# Fitting a nanobody to a WhiB family regulator

How do you hold on to a surface where greasy side chains, charges and exposed backbone all lie side by side? A hydrophobic group wants cover, while a polar group gives up its water cheaply only if it finds a partner. That is the problem posed by this site on a WhiB family transcriptional regulator from Streptomyces uncialis.

Here is the target: MHLDTSRAACRALTAPDLWYSEPTTGDAKAVCDACPIRRACAEYALAHDEPHGVWGGLTVRERRRILDPDTDHYLDRGGRIRRPCGSFGALLTHRSRGETCARCEATQQQRIEQQRRQAAARRAARQTGAQAPAIAA

And here is our starting nanobody: QVQLVESGGGLVQPGRSLRLSCAASGYNIRFYNMAWYRQAPGKQRELVASITKNSRATYADSVKGRFTISRDNGKNTVYLQMNSLKPEDTAVYYCNVGDGDYWGQGTQVTVSS

The predicted pose of the binder on its target:
Amino acid sequence: MHLDTSRAACRALTAPDLWYSEPTTGDAKAVCDACPIRRACAEYALAHDEPHGVWGGLTVRERRRILDPDTDHYLDRGGRIRRPCGSFGALLTHRSRGETCARCEATQQQRIEQQRRQAAARRAARQTGAQAPAIAA
Amino acid sequence: QVQLVESGGGLVQPGRSLRLSCAASGYNIRFYNMAWYRQAPGKQRELVASITKNSRATYADSVKGRFTISRDNGKNTVYLQMNSLKPEDTAVYYCNVGDGDYWGQGTQVTVSS
Repeated sequence: MHLDTSRAACRALTAPDLWYSEPTTGDAKAVCDACPIRRACAEYALAHDEPHGVWGGLTVRERRRILDPDTDHYLDRGGRIRRPCGSFGALLTHRSRGETCARCEATQQQRIEQQRRQAAARRAARQTGAQAPAIAA
Repeated sequence: QVQLVESGGGLVQPGRSLRLSCAASGYNIRFYNMAWYRQAPGKQRELVASITKNSRATYADSVKGRFTISRDNGKNTVYLQMNSLKPEDTAVYYCNVGDGDYWGQGTQVTVSS
């Protein structure tokens, strides 16, 4: 696979190490986010199993997840990492991009309700114990 | 550049079969989830079948047991095998990549006696 880098946004920068240092991953992803070849760059790195650096806005860890046959991580049409809808990770991705997804929001509401029920059950257990005469026990 | 080209549609009698193909260019489908949608006249586009990058398939209830989605990453192509076709399956069928909002021309499937 051949990658044409003539239009790469990162070529215009004087700080190439941004893409290869963990503390600057966010800065590199921001430059890649505006890059006209971002999707092609991401696919190139995935196809070649690139071991280092941010490529097409994808970190090494993100590329590992997409390549892992045991995960559901994939590329959306724009070449950005996603998880199938109905997970908390998918919800966070939707929110970070200003998207609304009914399935993901419903899943979050179910999780919140379950947490509320568990908290109520713990409060009821404490109240039962606190209402019992301590010296009679 | 980036294209999805659907083919394989046609006019068939109820109970017959068709195989739809979606040839992708500009994408390496290996890294993407793929899907088939359909739209009948006057109706909203609906999901028919989806297949993950790991070849795990999901189907709409109306087609489960009759339709099979598959992928061939080497040919960069996704298929929809449609068996036991019913008049209700009449629609334009569209391929989709990466849960995107890009739609090609589609392929017409008409099931009529």

Every structure and binding effect we discuss comes from a model, and none is an experimental finding. Numbering runs sequentially along each chain, without an antibody scheme. A script picks the substitutions, and each candidate is built on the best design so far, which we call the reference.

## S55G

We begin in the binder's CDR2, where S55 has no lasting contact with the target. The S55G form is predicted to perform on a par with the reference. Glycine finds no partner either, so presumably there is little to gain or lose. We keep serine.

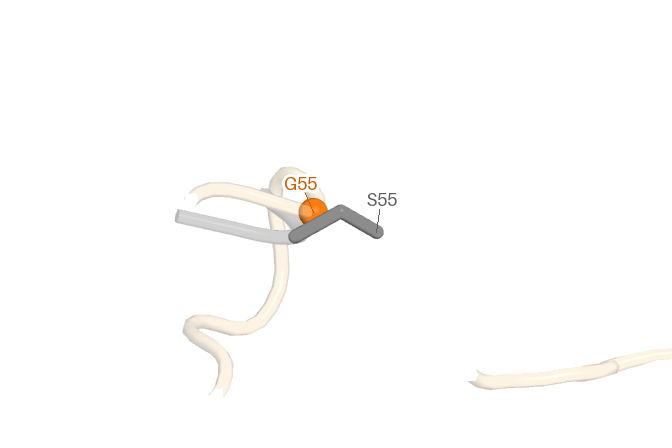
S55G, with no target residue near enough to draw; in these close-ups the old side chain is gray, the new one orange and the target blue. In every panel, a dashed line is a polar contact in that particular model; the description keeps to bonds found in a majority of the models.

## K53V

Also in CDR2, K53 lies against the target's I66, H73 and Y74 and hydrogen-bonds to the backbone of D68, T71 and H73. With K53V, the modelled interaction is reinforced.

Valine gives up those bonds and rests on the target's D72 and Y74. The binder's F31 loses touch with I66, but its T52 and N54 now hydrogen-bond to D72. A shorter side chain may let the whole loop settle against that aspartate. This is our new reference.

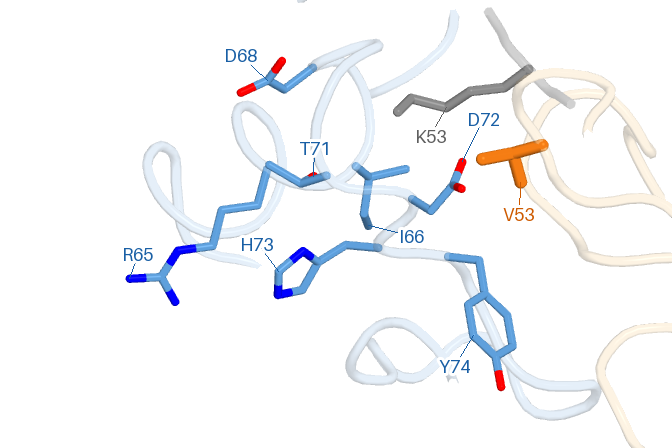
K53V among target residues including I66, D72, H73 and Y74.

## Y27Q

Over in CDR1, Y27 leans on the target's R39 and R77. The Y27Q variant is expected to bind far less avidly than the reference.

Glutamine still meets R39 and hydrogen-bonds to the R77 backbone, but packing against R77 passes to the binder's Y32. An aromatic face suits arginine's flat, charged end, and an amide is probably a poor replacement. Tyrosine stays.

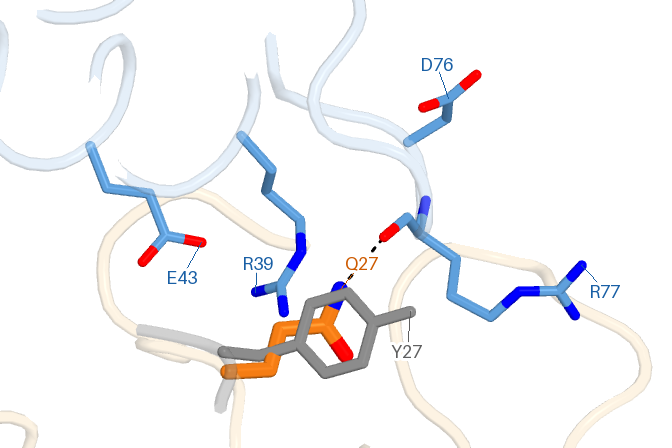
Y27Q with the target's R39, E43, D76 and R77.

## F31I

F31, in CDR1, sits against the target's L46, A47 and L75, and its backbone pairs with that of L75. When it comes to F31I, predicted binding gets much worse. The model finds no convincing placement for the nanobody. Isoleucine is hydrophobic too, so the patch may need the reach and flat shape of a ring.

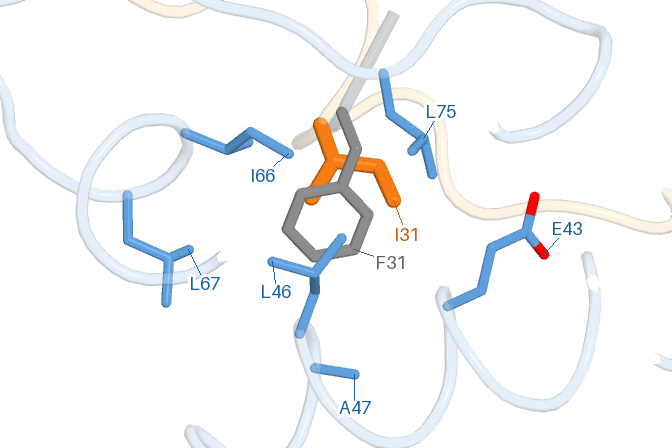
F31I with target residues including L46, A47 and L75.

## F31K

Next, lysine replaces that same ring on the target's L46, A47 and L75. According to the prediction, F31K binds far worse than the reference. No reliable complex emerges, plausibly because a charge is costly to bury among leucines.

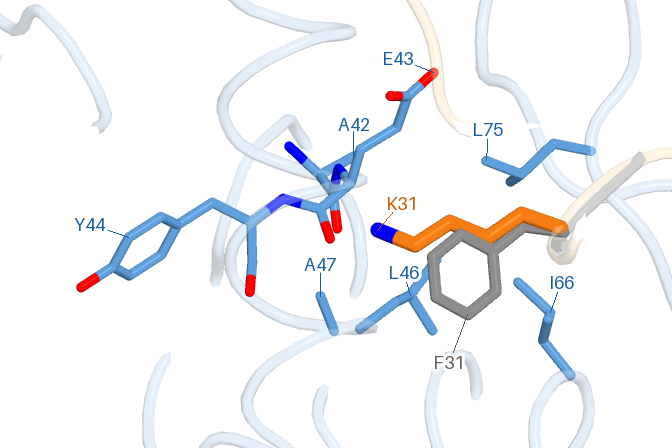
F31K laid onto the earlier design's pose, near the target's E43, L46, A47 and L75.

## F31Y

Now we add a hydroxyl to the F31 ring, which still faces that hydrophobic patch. The forecast for F31Y is probably no change in affinity.

Tyrosine packs against the target's L46, I66 and L75, keeps the backbone pairing and adds a hydrogen bond to the A47 backbone. The ring appears to be what counts, with the new bond perhaps just repaying the hydroxyl's lost water. We stay with phenylalanine.

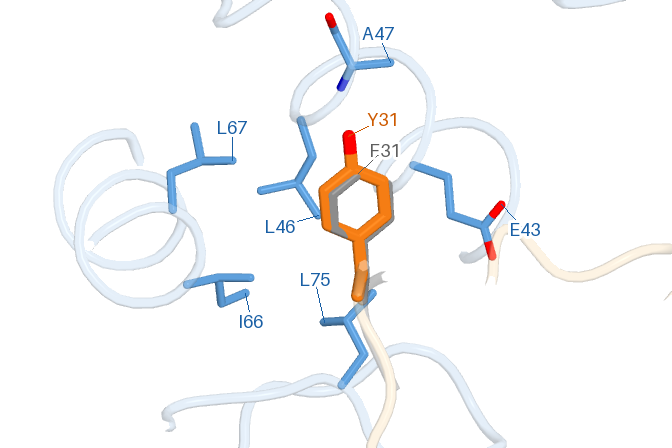
F31Y beside the target's L46, A47, I66 and L75.

## Y27I, F31T and D99E

Here Y27 leaves the target's arginines and F31 its leucines. The binder's D99, in CDR3, has been hydrogen-bonding and packing with the target's Y74, close to the like charge of the target's E99.

This form is predicted to perform far below the reference, and its position on the target is uncertain. Losing both CDR1 rings is a likely cause, though we cannot divide the blame.

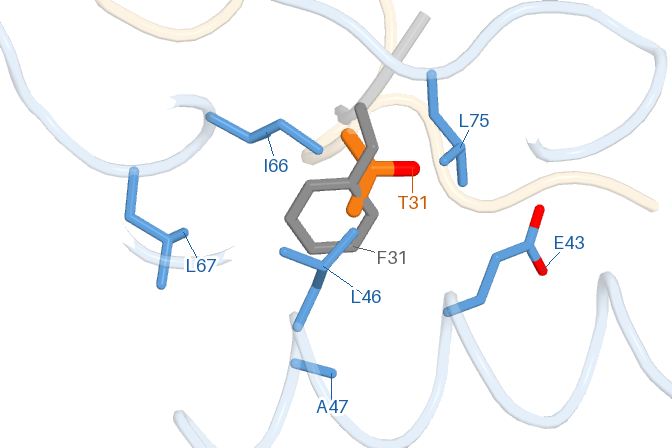
F31T from this candidate, near the target's L46, A47 and L75.

## N28R, F31T and T52H

The binder's N28 bonds through its backbone to the target's E43, F31 covers the hydrophobic patch, and T52 holds the target's D72. With all three replaced, the computed interaction is severely undermined.

There is no trustworthy structure to inspect. Removing the ring could be enough, so we learn little about arginine or histidine here.

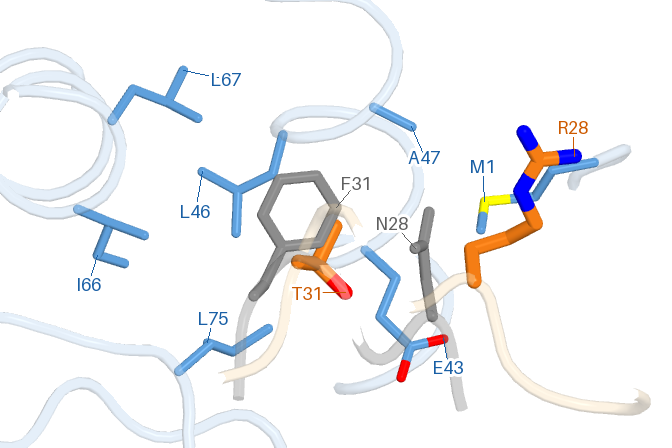
F31T and N28R with target residues including M1, E43, L46 and L75.

## G98S

In CDR3, G98 makes a backbone-to-backbone hydrogen bond with the target's R77. The G98S variant is expected to bind more avidly than the reference.

Serine instead nestles against the target's Y74 and D76 and bonds to the L75 backbone. The binder's N54 gains a backbone bond to D72, while its D99 lets go of Y74. A small polar side chain seems to fit this strand better than none. We carry S98 forward.

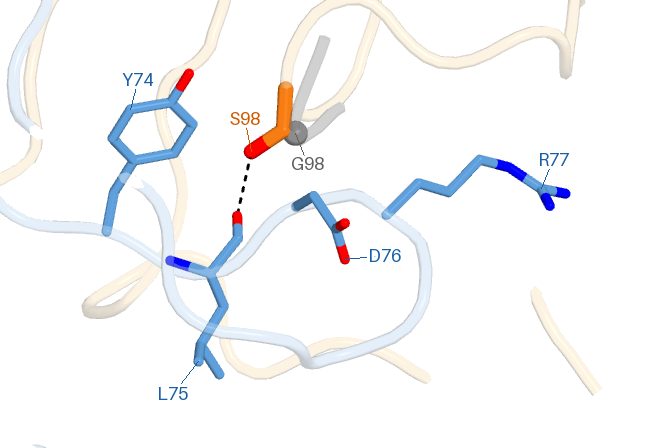
G98S along the target's Y74, L75, D76 and R77.

## F31E

Back to F31, on the target's L46, A47 and L75. With F31E, predicted binding gets much worse, and no dependable pose appears. Glutamate lacks the ring and would bring a charge to a greasy surface, near the target's acidic E43. The reference stands.

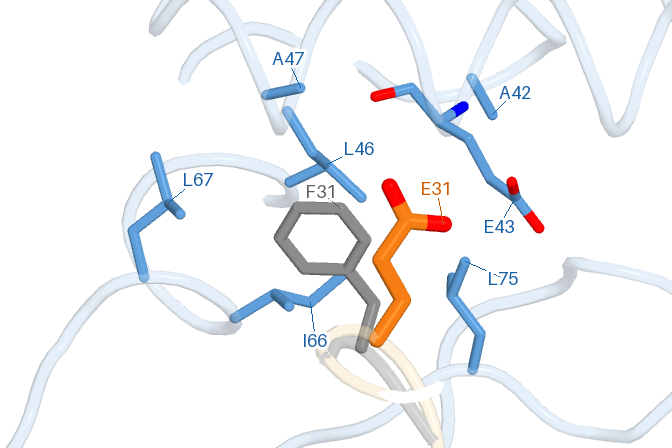
F31E laid onto the earlier design's pose, near the target's E43, L46, A47 and L75.

## N28I, T58D and D99Y

The binder's N28 has its backbone bond to the target's E43, T58 in CDR2 only grazes R103, and D99 now has no steady partner. According to the prediction, changing all three gives better binding than the reference.

I28 keeps the backbone bond and adds packing on M1 and E43. D58 forms a salt bridge with R103. Y99 spreads across the target's Y74, C85, H94, E99 and C101, while the binder's V53 slips off D72. Each substitution makes chemical sense, but none can take sole credit. All three enter the reference.

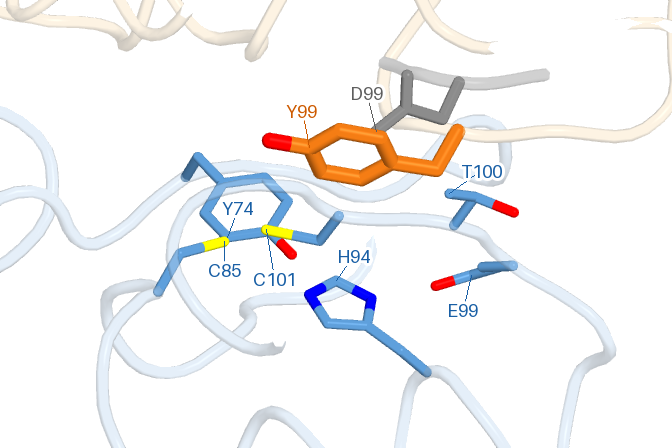
D99Y with the target's Y74, C85, H94, E99, T100 and C101.

## Y32T, D58Q and D101A

Y32, in CDR1, hydrogen-bonds to the target's E43 and packs on E43, L75 and D76. The binder's D58 and D101, the latter in CDR3, form salt bridges with R103 and R77 respectively. The forecast for this trio is a large loss of affinity.

T32 bonds only to the L75 backbone, Q58 hardly reaches R103, and A101 makes no lasting contact. The binder's Y27 and S98 also lose hydrogen bonds. Stripping out a ring and both charge pairs probably adds up, and we keep none of it.

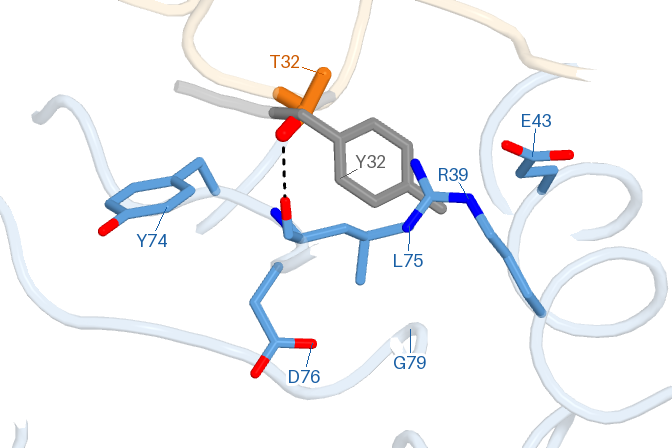
Y32T with target residues including E43, Y74, L75 and D76.

## G26A

G26, in CDR1, uses its backbone to hydrogen-bond to the target's R39. The G26A form is predicted to perform about as well as the reference. Alanine makes the same bond, and its methyl apparently adds nothing. Glycine remains.

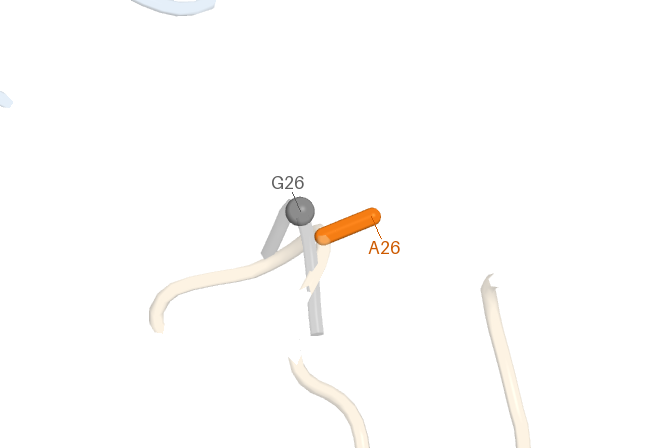
G26A, with no target residue close enough to be drawn.

## I28N, V53K and Y99D

This candidate restores three starting residues. It removes I28 from the target's M1 and E43, V53 from Y74, and Y99 from the surface around H94. The modelled interaction is undermined.

N28 keeps only the backbone bond, and D99 finds no partner. K53 bonds to the target's backbone again, but the binder's T52 loses D72, echoing our earlier comparison. Lost packing and a shifted CDR2 may both contribute. The reference is unchanged.

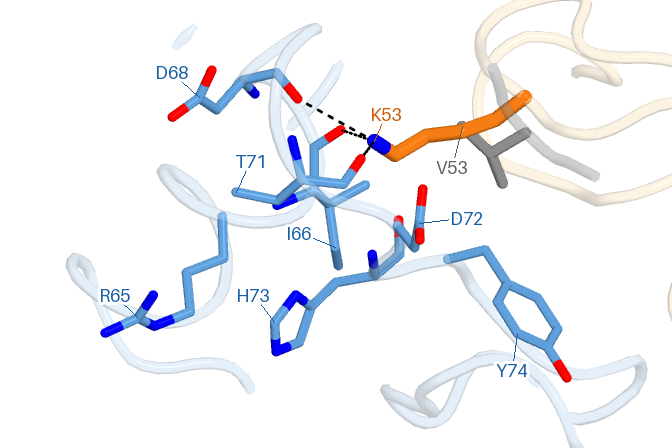
V53K among target residues including I66, D68, T71, D72 and H73.

## Y27F, F31M and Y99K

Three binder rings change together: Y27 on the target's R39 and R77, F31 on L46, A47, I66 and L75, and Y99 on the surface around H94. The variant is expected to bind far less avidly than the reference, and the model cannot place it with confidence. Losing the ring at 31 fits the earlier pattern, but the other substitutions may matter too.

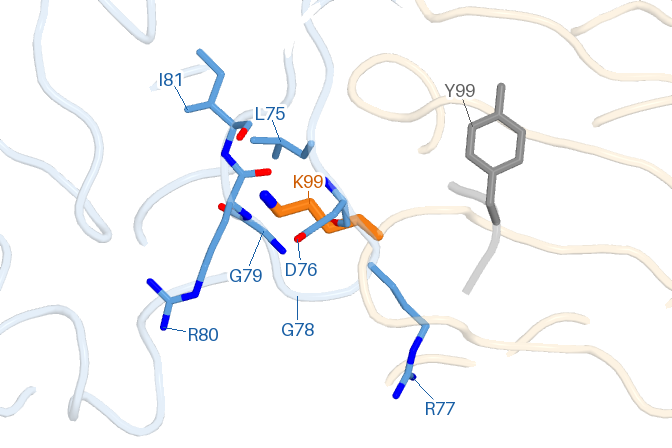
Y99K laid onto the earlier design's pose, near the target's L75, D76, R77 and G79.

## V53N

The binder's V53 now rests only on the target's Y74. When it comes to V53N, predicted binding stays about where it was.

Asparagine bonds to the backbone of I66 and H73, and the binder's F31 picks up L67, while N54 loses bonds involving P69 and D72. These trades may cancel, suggesting that compactness matters more here than hydrophobicity. We keep valine.

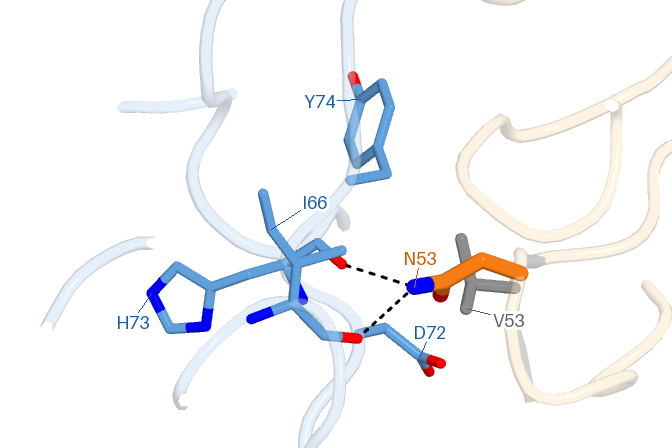
V53N with the target's I66, D72, H73 and Y74.

## Y99W

The binder's Y99 covers the target's Y74, C85, H94, E99 and C101. According to the prediction, Y99W binds much like the reference. Tryptophan covers the same residues and adds a hydrogen bond to Y74, so either ring seems adequate. Tyrosine stays.

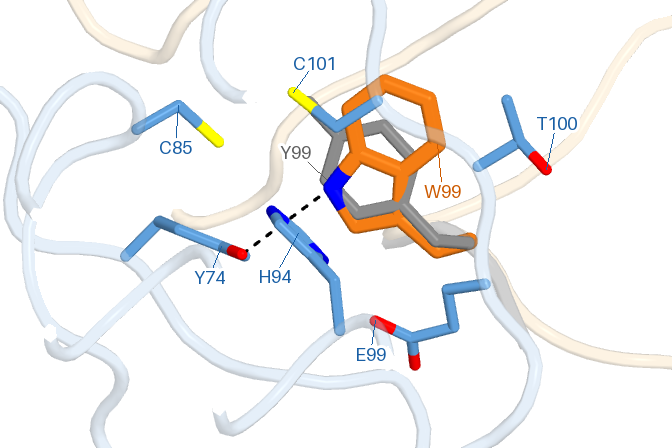
Y99W with the target's Y74, C85, H94, E99 and C101.

## What this target asks for

The best design carries N28I, K53V, T58D, G98S and D99Y. It has a confidently modelled interface and is predicted to bind far better than the start.

Here is its sequence: QVQLVESGGGLVQPGRSLRLSCAASGYIIRFYNMAWYRQAPGKQRELVASITVNSRADYADSVKGRFTISRDNGKNTVYLQMNSLKPEDTAVYYCNVSYGDYWGQGTQVTVSS

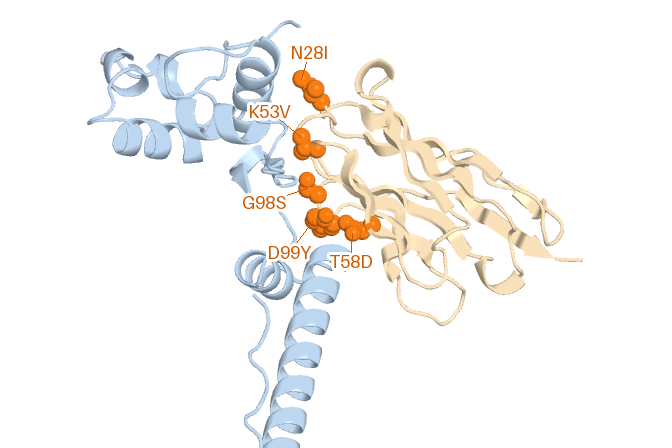
The final complex, with the target pale blue, the binder pale orange and the side chains that differ from the start as orange spheres.

Above all, the predictions favor aromatic rings in CDR1: phenylalanine or tyrosine at binder position 31 for the target's leucine patch, and tyrosine at 27 for its arginines. They favor a compact residue at 53, with T52 and N54 holding the target's D72, and serine at 98 against the strand.

On evidence from combined substitutions, they also favor isoleucine at 28, tyrosine at 32, a large ring at 99, and aspartates at 58 and 101 facing the target's R103 and R77. The small changes tried at 26 and 55 make little difference.

The models argue against charged or aliphatic residues at 31, glutamine at 27 and lysine at 53. And an extra hydrogen bond, by itself, is no reason to expect tighter binding.